Substitutions in a minibinder against a pyridoxamine 5'-phosphate oxidase family protein

The starting design is a 69-residue minibinder that lays two helices across the strands and loops of its target, a pyridoxamine 5'-phosphate oxidase family protein from Actinomycetes. All structures and binding outcomes here come from prediction, not from measurement.

Target sequence: MTQLDRSEALALLASVSLGRIVFTQNALPTVRPVNHVIDRGQIVLRTHAGAALTLQTGRAGNGGVVVAYEADAIDPVTHLGWSVIVTGYARLVDDPEDLARYHAMLEPWVAQTMDHAVRIRPDLVSGFRLTAQPLAG

Starting design: MTRKERLIRDLGIQHRNKEKRLHRLYLADLEKAGGDEKKRAEITAYYDERGNSAAEFYLIMLKLIESAQ

The predicted pose of the binder on its target:
Amino acid sequence: MTQLDRSEALALLASVSLGRIVFTQNALPTVRPVNHVIDRGQIVLRTHAGAALTLQTGRAGNGGVVVAYEADAIDPVTHLGWSVIVTGYARLVDDPEDLARYHAMLEPWVAQTMDHAVRIRPDLVSGFRLTAQPLAG
Amino acid sequence: MTRKERLIRDLGIQHRNKEKRLHRLYLADLEKAGGDEKKRAEITAYYDERGNSAAEFYLIMLKLIESAQ
């Protein structure tokens, strides 16, 4: 297992479209799978109006909500691949032009209307690559 | 102030605000329950669980921030 540098980790994060946002809801840890894109170096995901993340980021305003975001690609048979975790502020997207563009870039894979978006700046990044374990001899 | 230091500060502020909200909700639920001892015990257990969970989440996030680049 080897540690990824920041640029490698962010490139791998950009290479997939599924991740997990980690935050709290009603004081419980909550992990939500979401689809993302990378736009101008930030993680962008769509949300619906009633979602806890949407409400929390709306309430926080420009300050944002401290969250973690994880994405990975790990082969379940070989256990090789990588995992990346970003820590940063999640902020509600309120620019109509950006919202329209993100709507076109991200198709929802759930039935709910996803008319909001959240951006996460990758202020802190960590990641690792899972590699083949050498034979002991 | 570094990005890491700012995230630690803001995580702490957000955690303290969650604790204050839980305490306010706890007192409100106790008032609704009145003298019902069984209900009051259930309410206390509920909010104790939430408080412990919030503290653990705060510590996990703090460790994540401290270990990141």

From the binder's first helix, Leu7 rests against target Val66, Gly88, Tyr89 and Leu124, while Asp10, Gln14 and Lys18 supply hydrogen bonds. From its second helix, Phe57, Met61 and Ile65 cover a largely nonpolar strand surface, and Arg50 and Ser53 meet the target around Ala27. The binder ends in a short tail near target Leu124.

1. Would the Glu49Lys variant bind the target more weakly than the starting design, or more strongly? More strongly, the prediction says. Neither side chain at this second-helix position keeps a steady contact with the target. Elsewhere, binder Asp10 gains a hydrogen bond to target Asn62 and binder Ile13 meets target Ala60, while binder Gln14 loses its bond to the backbone of target Gly64. The charge reversal may act indirectly, but the contacts do not settle how. This variant becomes the working design.

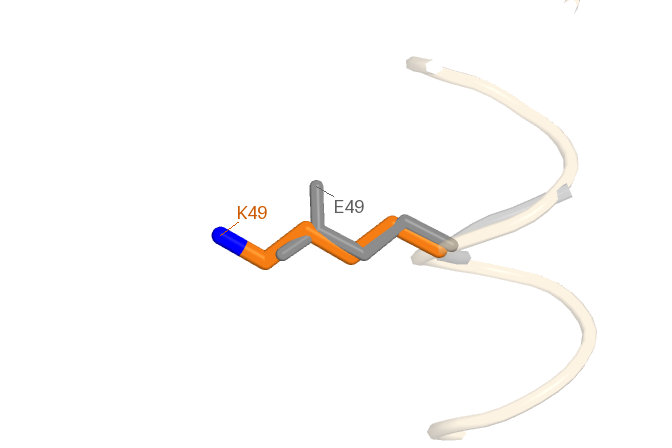
Glu49Lys, with the old side chain gray and the new one orange; target residues, blue in close-ups, are too distant to appear here. These views use one predicted model apiece and draw its polar contacts as dashes; only those that persist from model to model count as bonds in the text.

2. Does Gln14Tyr disrupt the binder's association with the target? Yes, predicted association is severely disrupted. Binder Gln14 lies against target Val65 and Val66 and hydrogen-bonds to the Val66 backbone. With tyrosine, the binder cannot be placed reliably. A bulky, rigid ring probably cannot reproduce the amide's fit against the strand.

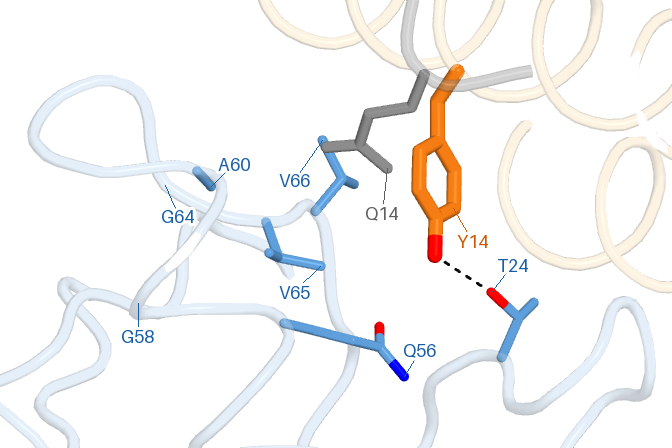
Gln14Tyr, with target residues including Gly64, Val65 and Val66.

3. In which direction does Ser53Arg push binding? Downward, as modelled. Ser53, in the binder's second helix, hydrogen-bonds to the backbone of target Ala27, whereas the arginine variant has no well-defined position on the target. Serine's short reach implies a close approach, which may leave too little room for a long, charged side chain.

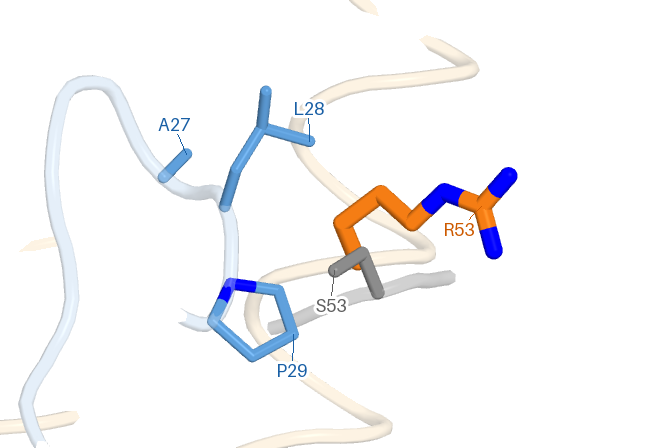
Ser53Arg beside target Ala27, Leu28 and Pro29.

4. Would the Ser53Phe variant bind more weakly than the working design, or more strongly? More weakly, by prediction. Phenylalanine lacks the hydroxyl that bonds to target Ala27, and no dependable complex emerges. Target Ala27, Leu28 and Pro29 are nonpolar, but matching their chemistry is presumably of little use if the ring does not fit.

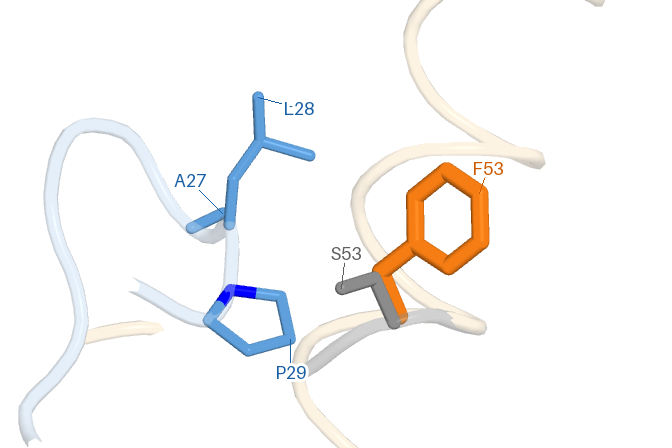
Ser53Phe beside target Ala27, Leu28 and Pro29.

5. Does Arg3Lys disrupt association with the target? No, association is predicted to improve. At the start of the binder's first helix, either residue leans on target Asp123 and sits near the like charge of target Arg6. Lysine's smaller charged group may be easier to accommodate there, though the contacts show no clear cause. Their only change is the loss of the bond from binder Asp10 to target Asn62. The working design is now Arg3Lys+Glu49Lys.

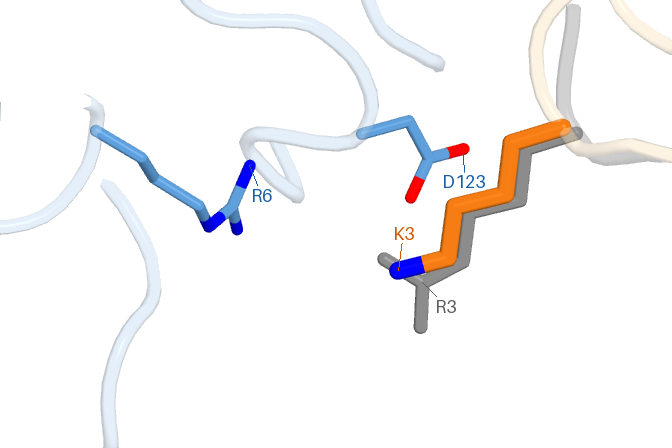
Arg3Lys with target Arg6 and Asp123.

6. In which direction does Met61Ile push binding? Downward, according to the computation. Met61 extends from the binder's second helix onto target Val66, Val67 and Ala68, while isoleucine only grazes target Val66, Ala68 and Thr87. A new contact between binder Ser53 and target Pro29 does not make up the difference. The shorter, branched side chain seems to lack the reach this site needs.

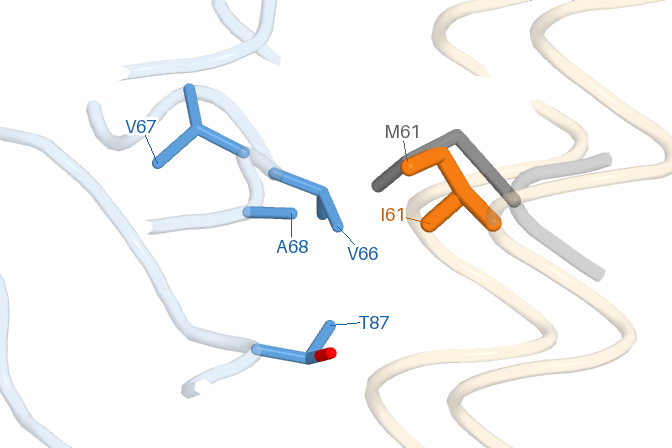
Met61Ile with target Val66, Val67, Ala68 and Thr87.

7. Would Asp10Glu make binding weaker or stronger? Much weaker, in the prediction. Asp10, in the binder's first helix, touches target Ala60 and Tyr89 and hydrogen-bonds to the tyrosine. With glutamate, the binder's placement becomes uncertain. Since the charge is unchanged, the likely problem is the extra methylene, which could carry the carboxylate past its partner.

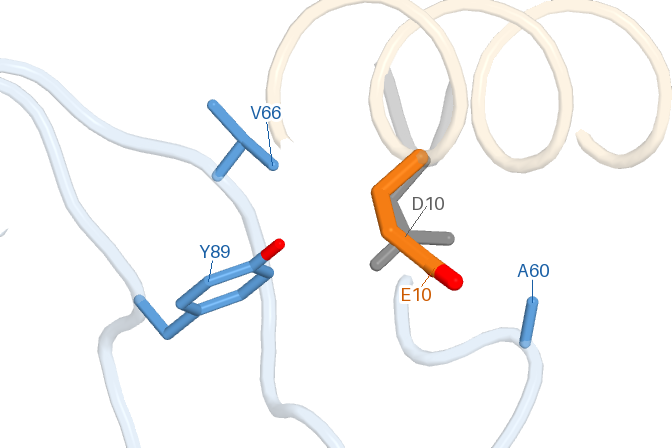
Asp10Glu with target Ala60, Val66 and Tyr89.

8. Does Ser53Val disrupt the binder's association with the target? Yes, modelled association suffers badly. Valine cannot make serine's side-chain bond to target Ala27, and the variant finds no convincing way to sit on the target. It is smaller than arginine or phenylalanine, but it branches right beside the backbone, where space may be tightest.

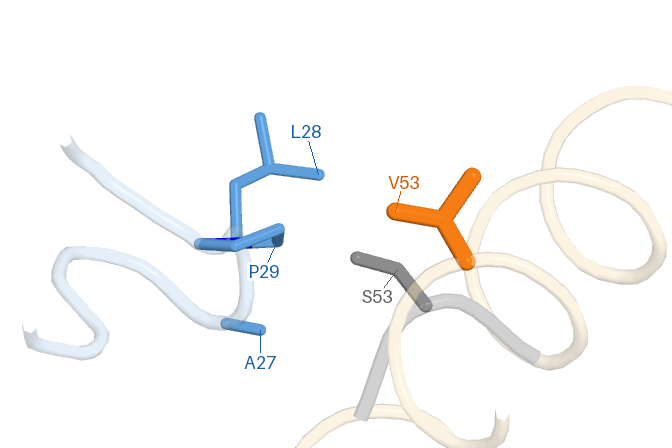
Ser53Val beside target Ala27, Leu28 and Pro29.

9. In which direction does Arg50Tyr push binding? Sharply downward, as computed. Arg50, in the binder's second helix, lies along target Ala27 and Leu28, and tyrosine keeps only the Leu28 contact. A long, flexible side chain may follow this part of the target better than a stiff ring, and the lost positive charge could also matter.

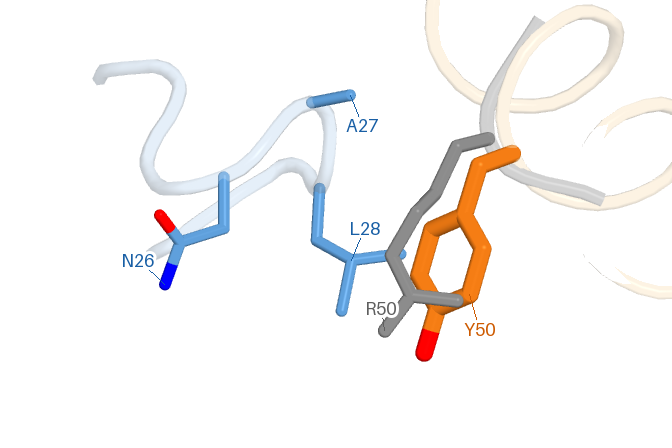
Arg50Tyr with target Asn26, Ala27 and Leu28.

10. Would the Leu64Asp variant bind more weakly than the working design, or more strongly? It is expected to bind far more weakly. Leu64, late in the binder's second helix, rests on target Ile85, and the aspartate variant yields no trustworthy arrangement. The substitution probably trades hydrophobic packing for the cost of stripping water from a carboxylate.

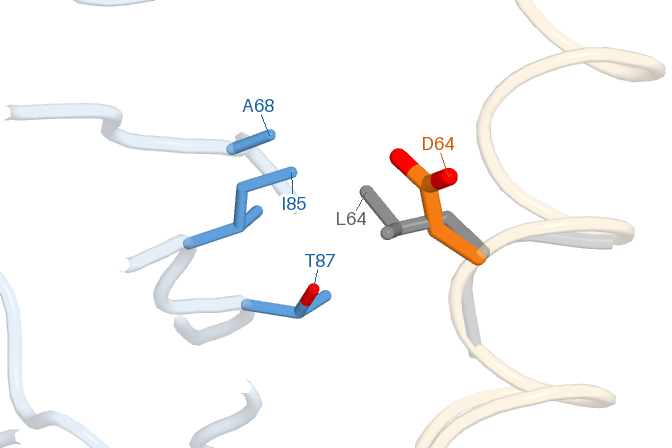
Leu64Asp, laid onto the working design's pose, with target Ala68, Ile85 and Thr87.

11. Does Arg50Lys disrupt association with the target? Yes, predicted association weakens. Lysine keeps arginine's contact with target Leu28 and adds a hydrogen bond to the backbone of target Asn26, but gives up target Ala27. Binder Lys3 also no longer sits near target Arg6. Positive charge alone appears insufficient at position 50, where arginine's broad, flat end may pack better.

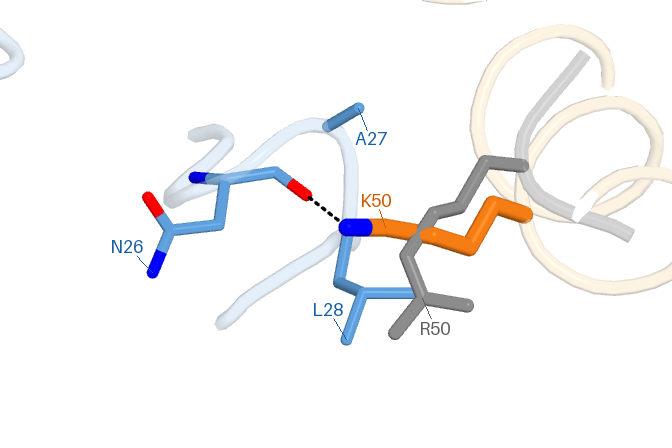
Arg50Lys with target Asn26, Ala27 and Leu28.

12. In which direction does Ala68Leu push binding? Steeply downward, by prediction. Ala68, in the binder's tail, sits against target Leu124, and with leucine the complex is no longer modelled with confidence. Enlarging a nonpolar residue helps when there is space to fill, and here a methyl group may already fill it.

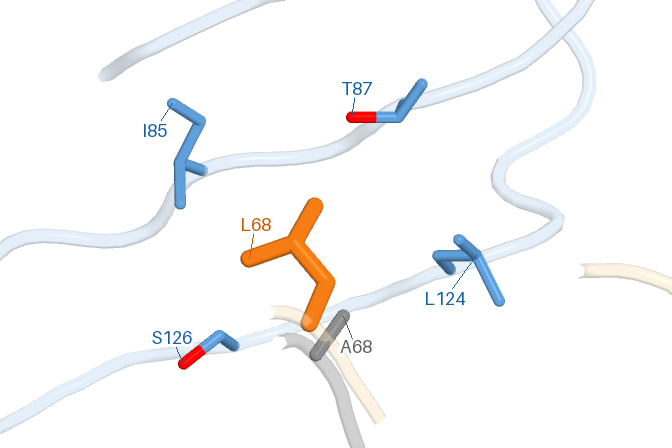
Ala68Leu with target Ile85, Thr87, Leu124 and Ser126.

13. Would Gln14Met make binding weaker or stronger? Weaker, as modelled. Methionine retains glutamine's packing against target Val65 and Val66 and adds target Ala60, but cannot make the same hydrogen bond to the Val66 backbone. Binder Phe57 also loses touch with target Val22 and Pro29. Together with the tyrosine trial, this suggests that the amide helps hold the binder in register.

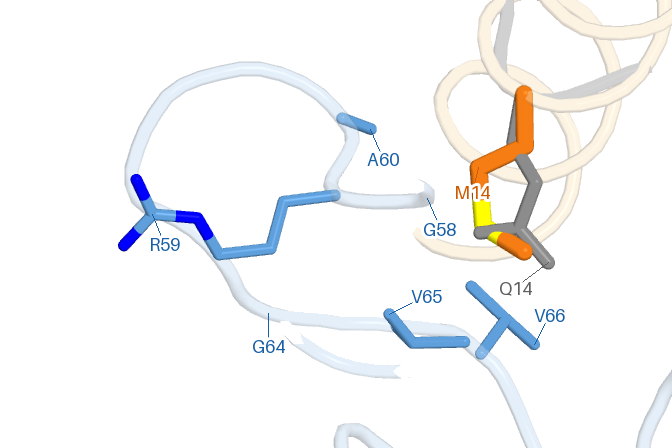
Gln14Met, with target residues including Ala60, Val65 and Val66.

14. Does Ser53Gly disrupt the binder's association with the target? No, predicted association is greatly promoted. Serine's bond to target Ala27 disappears, and glycine only brushes target Ala27, Leu28 and Pro29. However, binder Ala54 now forms a backbone-to-backbone hydrogen bond with target Ala27, and binder Lys49 reaches target Leu28. Removing the side chain probably lets the helix settle closer, which also fits the setbacks with arginine, phenylalanine and valine. The working design becomes Arg3Lys+Glu49Lys+Ser53Gly.

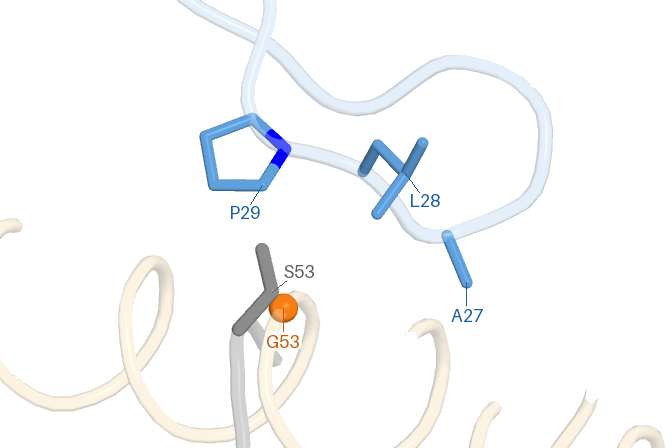
Ser53Gly beside target Ala27, Leu28 and Pro29.

15. In which direction does Arg50Gln push binding? Far downward, the computation says. Like lysine, glutamine touches target Leu28 and bonds to the backbone of target Asn26 while losing target Ala27. Binder Ile13 gains a contact with target Ala60, to no avail. All three replacements for Arg50 lose the Ala27 packing, making it a plausible common cause.

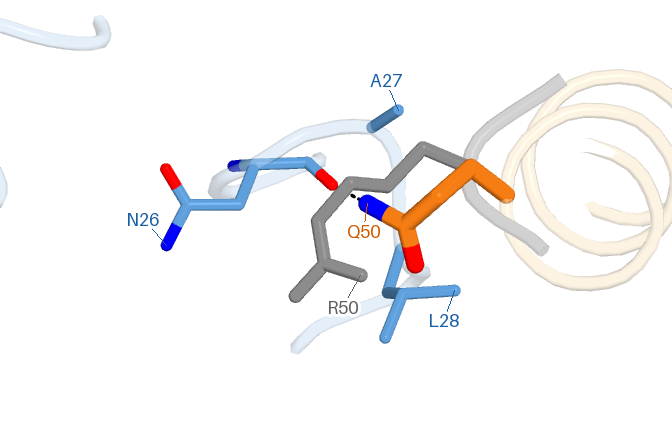
Arg50Gln with target Asn26, Ala27 and Leu28.

16. Would the Gln69Asn variant bind more weakly than the working design, or more strongly? Probably neither; predicted binding is roughly equal. Gln69, the binder's terminal residue, hydrogen-bonds to target Gln3, while the shorter asparagine merely skims target Leu124 and Val125. A bond at a mobile chain end may be worth little. The working design keeps glutamine.

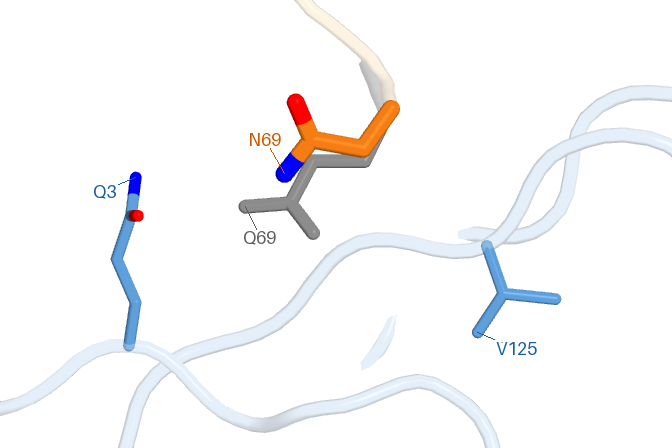
Gln69Asn with target Gln3 and Val125.

17. Does Leu7Arg disrupt association with the target? Yes, and the predicted loss is large. Binder Leu7 nestles among target Val66, Gly88, Tyr89 and Leu124, whereas the arginine variant has no reliable placement. This hydrophobic patch probably offers neither the room nor the polar partners that a buried charge would need.

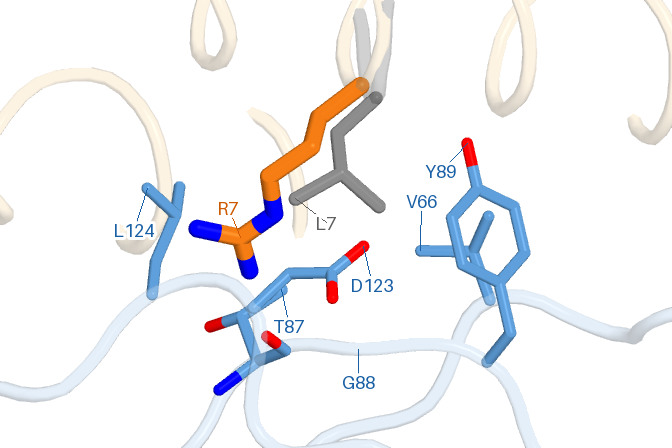
Leu7Arg, laid onto the working design's pose, with target residues including Val66, Gly88, Tyr89 and Leu124.

The best design overall is Arg3Lys+Glu49Lys+Ser53Gly. It is predicted to bind far better than the starting design, and its interface is modelled with confidence.

Final design: MTKKERLIRDLGIQHRNKEKRLHRLYLADLEKAGGDEKKRAEITAYYDKRGNGAAEFYLIMLKLIESAQ

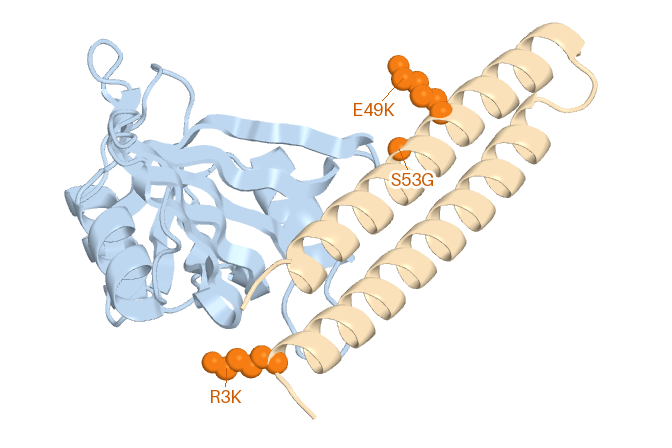
The final complex, with the target pale blue, the binder pale orange and the substitutions Arg3Lys+Glu49Lys+Ser53Gly as orange spheres.

Against this target, the predictions favor well-fitted nonpolar side chains over the strands. That means leucine at binder position 7 for the patch around target Val66 and Tyr89, methionine at 61 to reach target Val66 through Ala68, leucine at 64 for target Ile85, and a small alanine at 68 beside target Leu124. Binder Leu11, Phe57 and Ile65 complete this face, although no trial tests them. Next to it, the favored polar residues have a particular reach: aspartate at binder position 10 for target Tyr89, and glutamine at 14 for the backbone of target Val66.

Around target Ala27 and Leu28, the predictions favor a close approach, with glycine at binder position 53, a backbone hydrogen bond from position 54 and arginine at 50. They also prefer lysine to the starting residues at binder positions 3 and 49, for less clear reasons, and accept either glutamine or asparagine at 69. They argue against putting a charge at 7 or 64, adding bulk at 53 or 68, lengthening the acid at 10, shortening the side chain at 61, or giving up the amide at 14 or the arginine at 50.